Student: The target is a glutamine amidotransferase from Actinomycetes, or possibly one domain of it: MKPFLHISVRDHDGAAEAEFLTLLALTGLPSDKLVQVRAEQAPLPLIDPDDFTGVIIGGGQFNASDEVKSATQLRVETDLGHLVDASLAGGVPLLGLCYGLGVVTSHLGGVVDRRYGEGAGAVAVTLTEAGLADPLFEGLSPSFRAFTGHKEACSVLPEGAVVLASGTACPVQAFRVGESVYVTQFHPELDAERLIARMGIYADAGYFDPDDFDALSASARAADVGDQPALILANFVARFAQP

The starting design is a 75-residue minibinder: MKVDFEEVLENMEGYFEIIDLYYDEEIVQMYFRELLDYLVKLIPYLTKEQYKIIVKLYKKNYAKKMKEVEEVKNQ

Here is the predicted structure of the unmutated complex.
């Protein structure tokens, strides 16, 4: 089996490593079948469909709707746009998490803005008819709870996008472009302890009031977020990992 | 926009010929970046088979040239 590619954009080494290990565990992939590339550290190469089964873009500190962007952010977003184009052209499956949704939306001509942000915590996510029919959501209830935390969201879908999941505060929680490009706004990779650790890393990044950390941590542990969101990661691998 | 794929291949060969003139890593990387910028604008208009061809050709020539650059540095 060809490996999957994990595109990390996180500038904190511990956060990037934690995300990689989490994806490895939740996909069920052997350790040599998930390859991490740190997009913030070096330009991304062209992706060869003969080298990789699929691509997972992680979240991070960047926002596609930022008005002021560093040279690093501009290069990363350019590279990820080319990756989206290559995925569509070459038939390499792609799953974008959180920031990846912003990148895919903006690159393909949709609108990403701050209208539908969600603070760190658990939210209800409801599958659309298309989501219920999509193998990505095999085994999930029609409505489930998932952890989230994002300043920006999709407010205008790109042409051809099919909404797979919705929510109350954030109307577009997941969509698909073509047959194999998927994005989620929520974090299928988080449980309570992973969310708490991530909140600690990003305490001064504006996702929550730092004085609320203990209360948000207790809330995360009390949230009714089971194992269903993680199925999305396993399903993505299972659908595309056939030789 | 329609893509003349033979012209794309000819342009790639033109880039490789220019790149072959240099052994300075910074200059070689700059020209490969220019080639990449040319190719990525075409990707939305390529067939899947055309995309595979340009990716393999780019990878092969990049790997070959970077090996040559490294060998010159070690002399």
């Amino acid at each position: 089996m060809k490996p999957f590619l994990h595109i990390s954009v996180r500038d904190h080494d511990g956060a990037a490593e934690a995300e990689f290990l989490t994806l490895l565990a939740l996909t069920g992939l052997p350790s040599d079948k998930l390859v991490q590339v740190r997009a913030e550290q070096a330009p991304l190469p062209l992706i060869d469909p003969d080298d990789f089964t699929g691509v997972i873009i992680g979240g991070g500190q960047f926002n596609a709707s930022d008005e002021v962007k560093s040279a690093t952010q501009l290069r990363v977003e350019t590279d990820l746009g080319h990756l989206v184009d290559a995925s569509l052209a070459g038939g390499v499956p792609l799953l974008g998490l959180c920031y990846g949704l912003g990148v895919v939306t903006s690159h393909l001509g949709g609108v990403v803005d701050r209208r539908y942000g969600e603070g760190a915590g658990a939210v209800a996510v409801t599958l659309t008819e298309a989501g219920l029919a999509d193998p990505l959501f095999e085994g999930l209830s029609p409505s489930f709870r998932a952890f989230t935390g994002h300043k920006e969201a999709c407010s205008v879908l790109p042409e051809g996008a099919v909404v797979l999941a919705s929510g109350t505060a954030c109307p577009v929680q997941a969509f698909r472009v073509g047959e194999s490009v998927y994005v989620t706004q929520f974090h299928p990779e988080l449980d309570a302890e992973r969310l708490i650790a991530r909140m600690g890393i990003y305490a001064d990044a504006g996702y929550f009031d730092p004085d609320d950390f203990d209360a948000l941590s207790a809330s995360a542990r009390a949230a009714d977020v089971g194992d269903q969101p993680a199925l999305i990661l396993a399903n993505f691998v299972a659908r595309f990992a056939q030789p | 926009m329609k893509v003349d794929f033979e012209e794309v291949l000819e342009n790639m060969e033109g880039y490789f010929e220019i790149i072959d003139l240099y052994y300075d890593e910074e200059i070689v990387q700059m020209y490969f970046r220019e080639l990449l910028d040319y190719l990525v604008k075409l990707i939305p208009y390529l067939t899947k088979e055309q995309y595979k061809i340009i990716v393999k050709l780019y990878k092969k020539n990049y790997a070959k040239k970077m090996k040559e650059v490294e060998e010159v540095k070690n002399q």

Where do they meet?

Tutor: Every structure and binding effect here is predicted, not measured. The target's site combines a loop, carrying hydrophobic Leu46 and Pro49 and acidic Asp48, Asp50 and Asp51, with a helical stretch from His82 to Gly90.

On binder helix 2, Leu36 meets target Leu46, Val40 meets His82, and Ile43 and Pro44 rest against Asp85. On binder helix 3, Tyr51 hydrogen-bonds to the target's Ile47 backbone and lies against Pro49, Ala86 and Gly90. Binder Lys48 touches Gly90, Lys52 touches Pro49, and Val55 and Tyr58 cover Leu46, while Lys56 and Lys59 form salt bridges with the loop's aspartates.

Student: What does I43H do?

Tutor: Predicted affinity falls. Binder Ile43 rests against target Asp85, whereas the histidine variant cannot be placed reliably. A flat, polar ring may be a poor substitute for a branched hydrocarbon here.

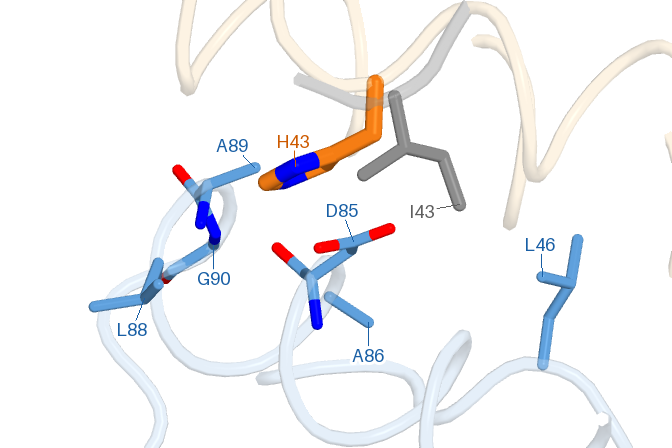
I43H overlaid on the incumbent's pose, with the old side chain gray, the new one orange, and target Leu46, Asp85, Ala86 and Ala89 blue. In every panel, a dashed line is a polar contact in that particular model; the text follows the consensus of the predictions, so the two can differ.

Student: And L36A+I43A+K52Y+Y58F?

Tutor: That is a poorer predicted binder. The original residues touch target Leu46, Asp85 and Pro49, but the new contacts are uncertain. The alanines remove hydrophobic bulk, which could matter, though the four effects cannot be separated.

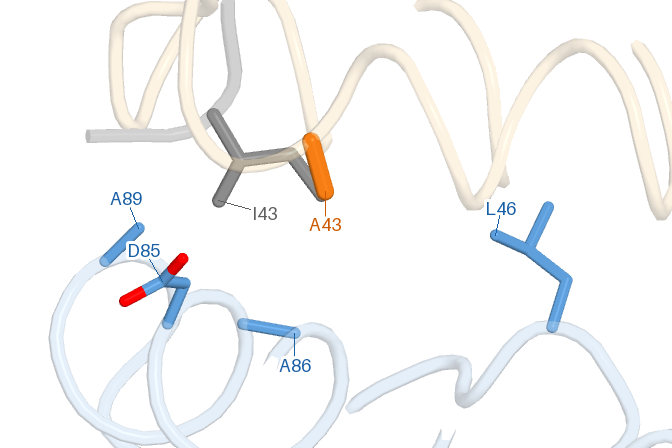
I43A beside target Leu46, Asp85, Ala86 and Ala89.

Student: What about I43K?

Tutor: The calculation disfavors it. Lysine could in principle pair with target Asp85, which isoleucine contacts, but no dependable binding arrangement emerges. Taken with histidine, this suggests that the position prefers nonpolar packing despite the nearby acid.

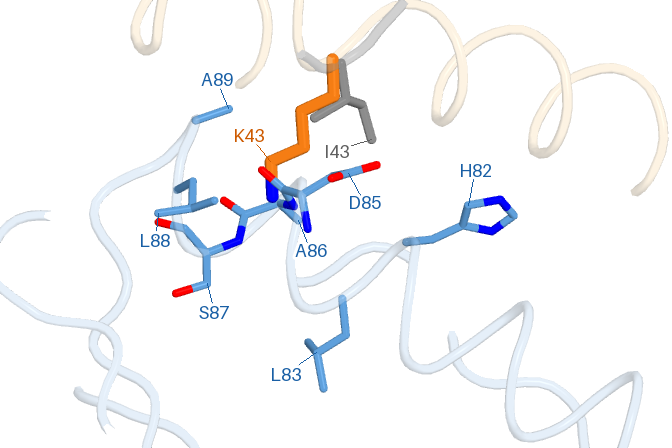
I43K overlaid on the incumbent's pose, near target His82, Asp85, Ala86 and Ala89.

Student: How does K52L+K56N fare?

Tutor: Predicted binding is weaker. Binder Lys52 touches target Pro49, and Lys56 bridges to Asp48 and Asp50. Where their replacements sit is unclear, but losing two positive charges beside an acidic loop plausibly reduces attraction.

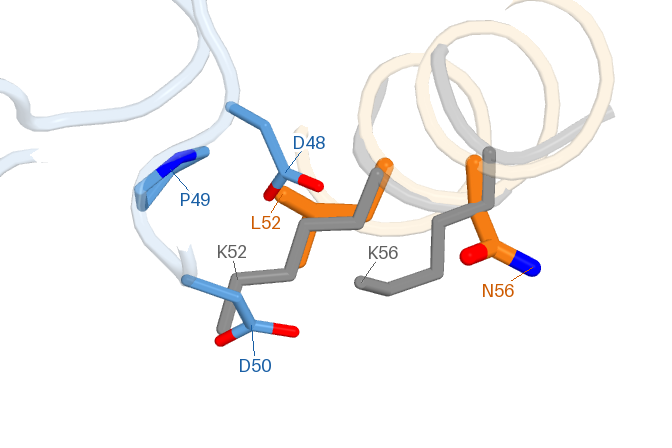
K52L+K56N beside target Asp48, Pro49 and Asp50.

Student: What happens with P44K+Y51W?

Tutor: It is predicted to impair binding, and the docking becomes uncertain. Tryptophan is larger than binder Tyr51 and lacks its hydroxyl, so it may disturb the hydrogen bond to target Ile47. Replacing the proline against target Asp85 could also contribute.

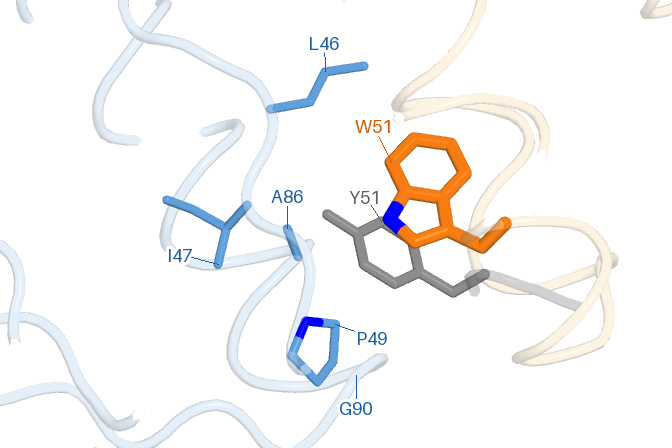
Y51W among target Leu46, Ile47, Pro49, Ala86 and Gly90.

Student: And I43K+K52H+V55M+K56R?

Tutor: Predicted affinity drops. The old residues contact both the target's helix and its loop, while the variant has no trustworthy placement. I43K is already disfavored alone, so this says little about the other three.

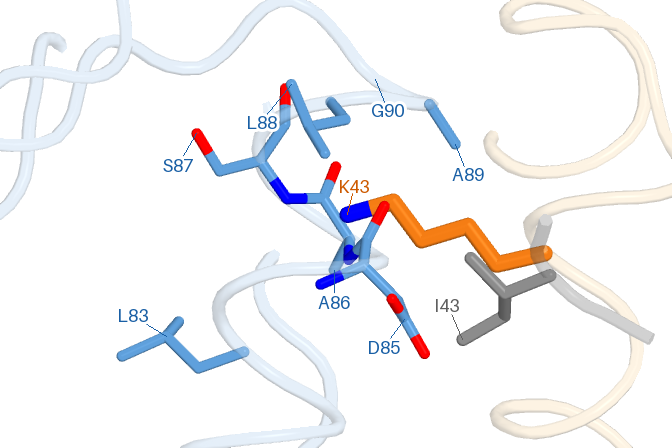
I43K from this design overlaid on the incumbent's pose, near target Asp85, Ala86, Ala89 and Gly90.

Student: What about L36A+K48R?

Tutor: This is a poorer predicted binder, so the starting design remains the incumbent. Alanine shortens the side chain that reaches target Leu46, and arginine puts a broader charged group where lysine meets target Gly90. Either might be responsible, since the modelled complex is unreliable.

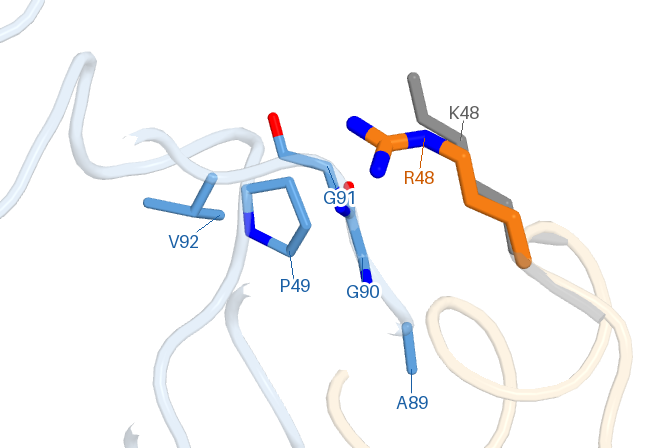
K48R overlaid on the incumbent's pose, near target Pro49, Ala89, Gly90 and Gly91.

Student: What does V40Y do?

Tutor: Predicted binding is much stronger, and this becomes the incumbent. Valine on binder helix 2 touches only target His82, whereas tyrosine reaches both His82 and Leu46. Its long aromatic side chain appears to span the gap between the target's helix and loop, burying more surface.

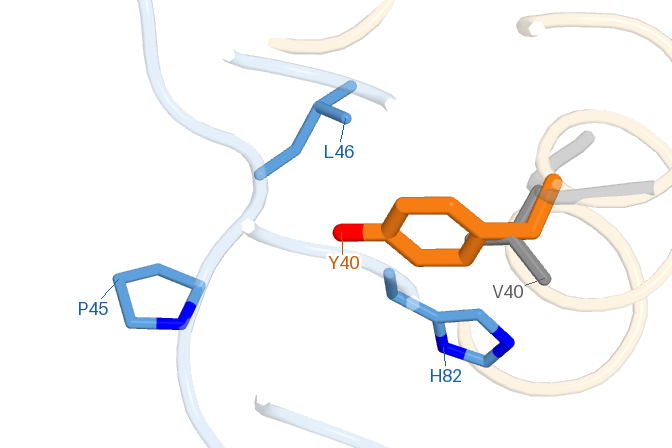
V40Y beside target Pro45, Leu46 and His82.

Student: How does R33Q+Y58F fare?

Tutor: Predicted affinity rises, and both mutations carry forward. Binder Phe58 lies against target Leu46 just as tyrosine does, so that contact needs no hydroxyl. Position 33, on helix 2, has no persistent target contact before or after. The contacts don't explain the gain or show which mutation supplies it.

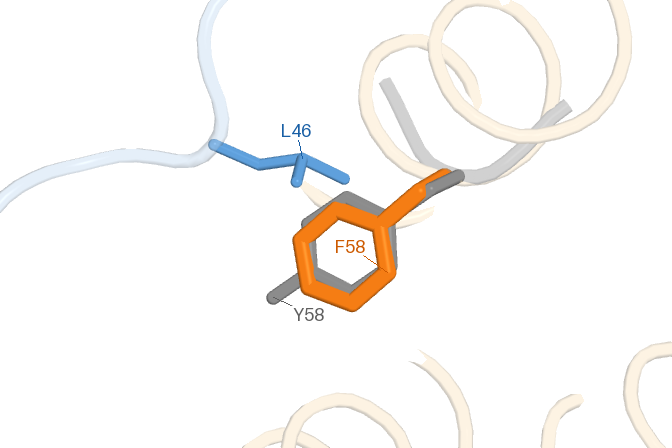
Y58F beside target Leu46.

Student: And K48I?

Tutor: The calculation strongly disfavors it. Both side chains touch target Gly90, so the contacts leave the loss unexplained. Perhaps lysine's charge helps near this acidic site, or its flexible chain fits better than branched isoleucine.

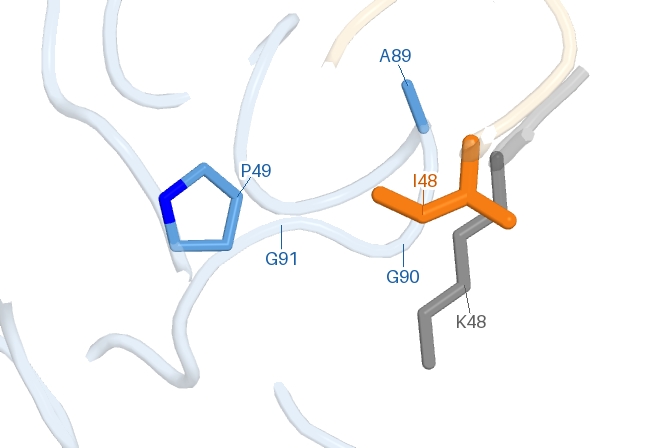
K48I near target Pro49, Ala89, Gly90 and Gly91.

Student: What happens with Y51M+K56H?

Tutor: Predicted affinity falls sharply. In the incumbent, Tyr51 hydrogen-bonds to target Ile47 and nestles among Pro49, Ala86, Ala89 and Gly90, while Lys56 pairs with target Asp48 and Asp50. The variant has no convincing bound position. Methionine lacks the ring and hydroxyl, and histidine is mostly uncharged, so two anchors may be lost together.

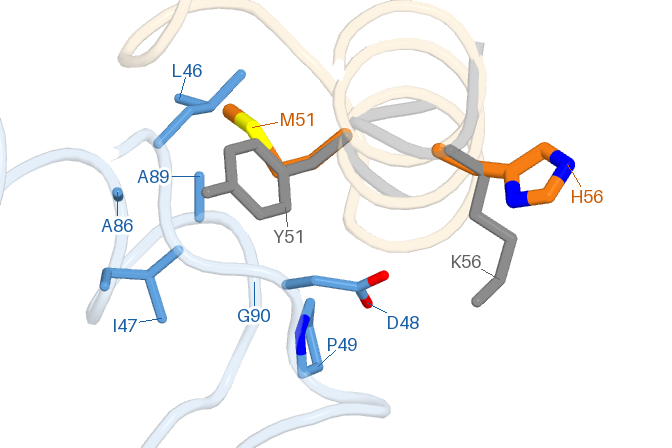
Y51M+K56H overlaid on the incumbent's pose, near target Ile47, Asp48, Pro49, Ala86 and Gly90.

Student: What about D37N?

Tutor: Predicted binding is essentially unchanged, and the incumbent stays. Neither residue at this helix 2 position keeps contact with the target, which may be why removing the charge matters so little.

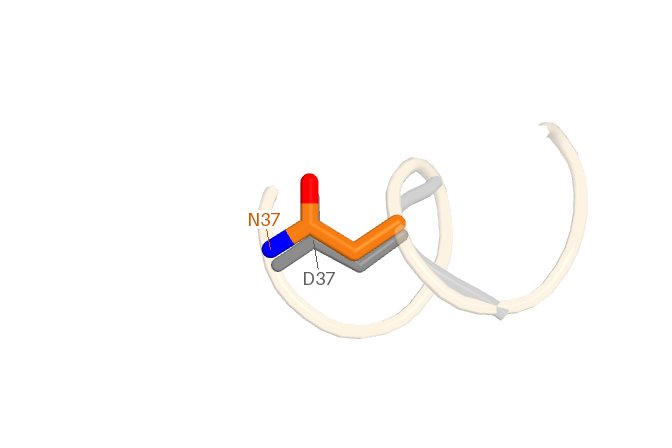
D37N, with no target residue near enough to draw.

Student: What does Y40T do?

Tutor: It makes a far poorer predicted binder. Threonine keeps the contact with target His82 but loses Leu46, resembling the similarly sized valine. That supports the inference that binder position 40 needs enough reach to touch both.

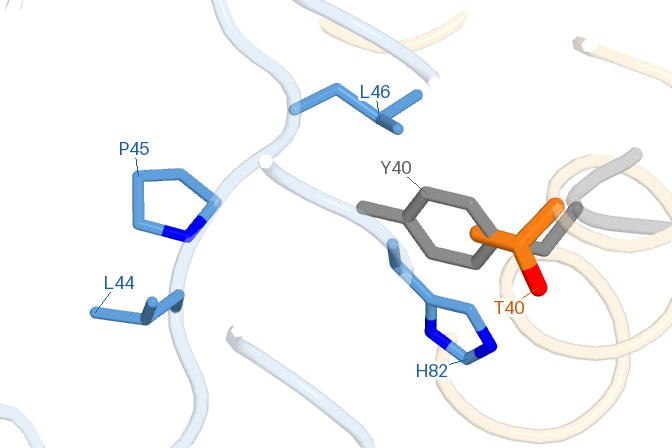
Y40T beside target Leu44, Pro45, Leu46 and His82.

Student: How does F5L+L35N+D37N+Y62K fare?

Tutor: It is predicted to improve binding, and all four mutations join the incumbent. They are spread over the binder's three helices, and none of these positions holds a target contact before or after. Altered helix packing or a more positive overall charge might help, but the contacts offer no explanation. D37N is neutral alone, and the others are not isolated.

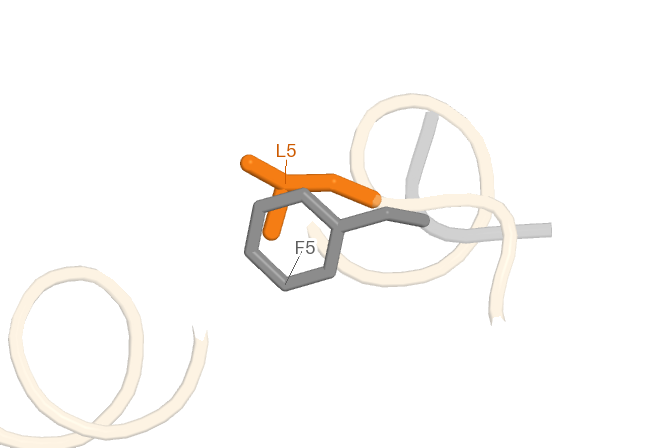
F5L, with no target residue near enough to draw.

Student: And V3I+N37D+I53T+V55A?

Tutor: Predicted binding is much weaker, so the incumbent stands. Binder Val55 touches target Leu46 and Asp48, while alanine retains only Leu46. The other three positions make no lasting target contact in either form. Lost packing at 55 is a plausible cause, but polar Thr53 could also unsettle helix 3, and no single mutation can be blamed.

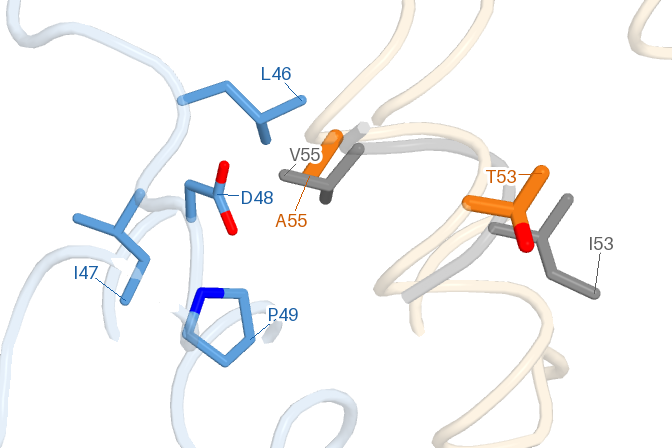
I53T+V55A with target Leu46, Ile47, Asp48 and Pro49.

Student: Which design is best overall?

Tutor: The one carrying F5L+R33Q+L35N+D37N+V40Y+Y58F+Y62K. It is a far better predicted binder than the start, and its interface is modelled with confidence. Its sequence is: MKVDLEEVLENMEGYFEIIDLYYDEEIVQMYFQENLNYLYKLIPYLTKEQYKIIVKLFKKNKAKKMKEVEEVKNQ

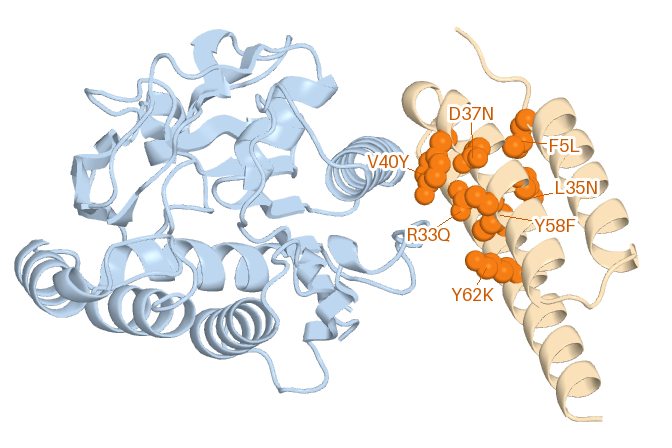
The final complex, with the target pale blue, the binder pale orange, and side chains that differ from the start as orange spheres.

Student: So what does this target want from a binder?

Tutor: The predictions favor surrounding target Leu46 with nonpolar and aromatic side chains, here binder Leu36, Tyr40, Tyr51, Val55 and Phe58. The clearest evidence is at position 40, where tyrosine reaches both Leu46 and His82 of the target. Binder Tyr51 also links the target's loop and helix, adding a hydrogen bond to the Ile47 backbone, while binder Ile43 and Pro44 lay nonpolar surface against target Asp85.

Around that core, the favored design keeps positive charge. Its Lys56 pairs with target Asp50, its Lys59 pairs with Asp48 and Asp51, and its Lys48 sits against Gly90.

The calculations disfavor short side chains at binder position 40, histidine or lysine at 43, and isoleucine at 48. They also suggest avoiding alanine at 36 or 55 and replacement of Tyr51 or Lys56, though that evidence comes only from combined mutations.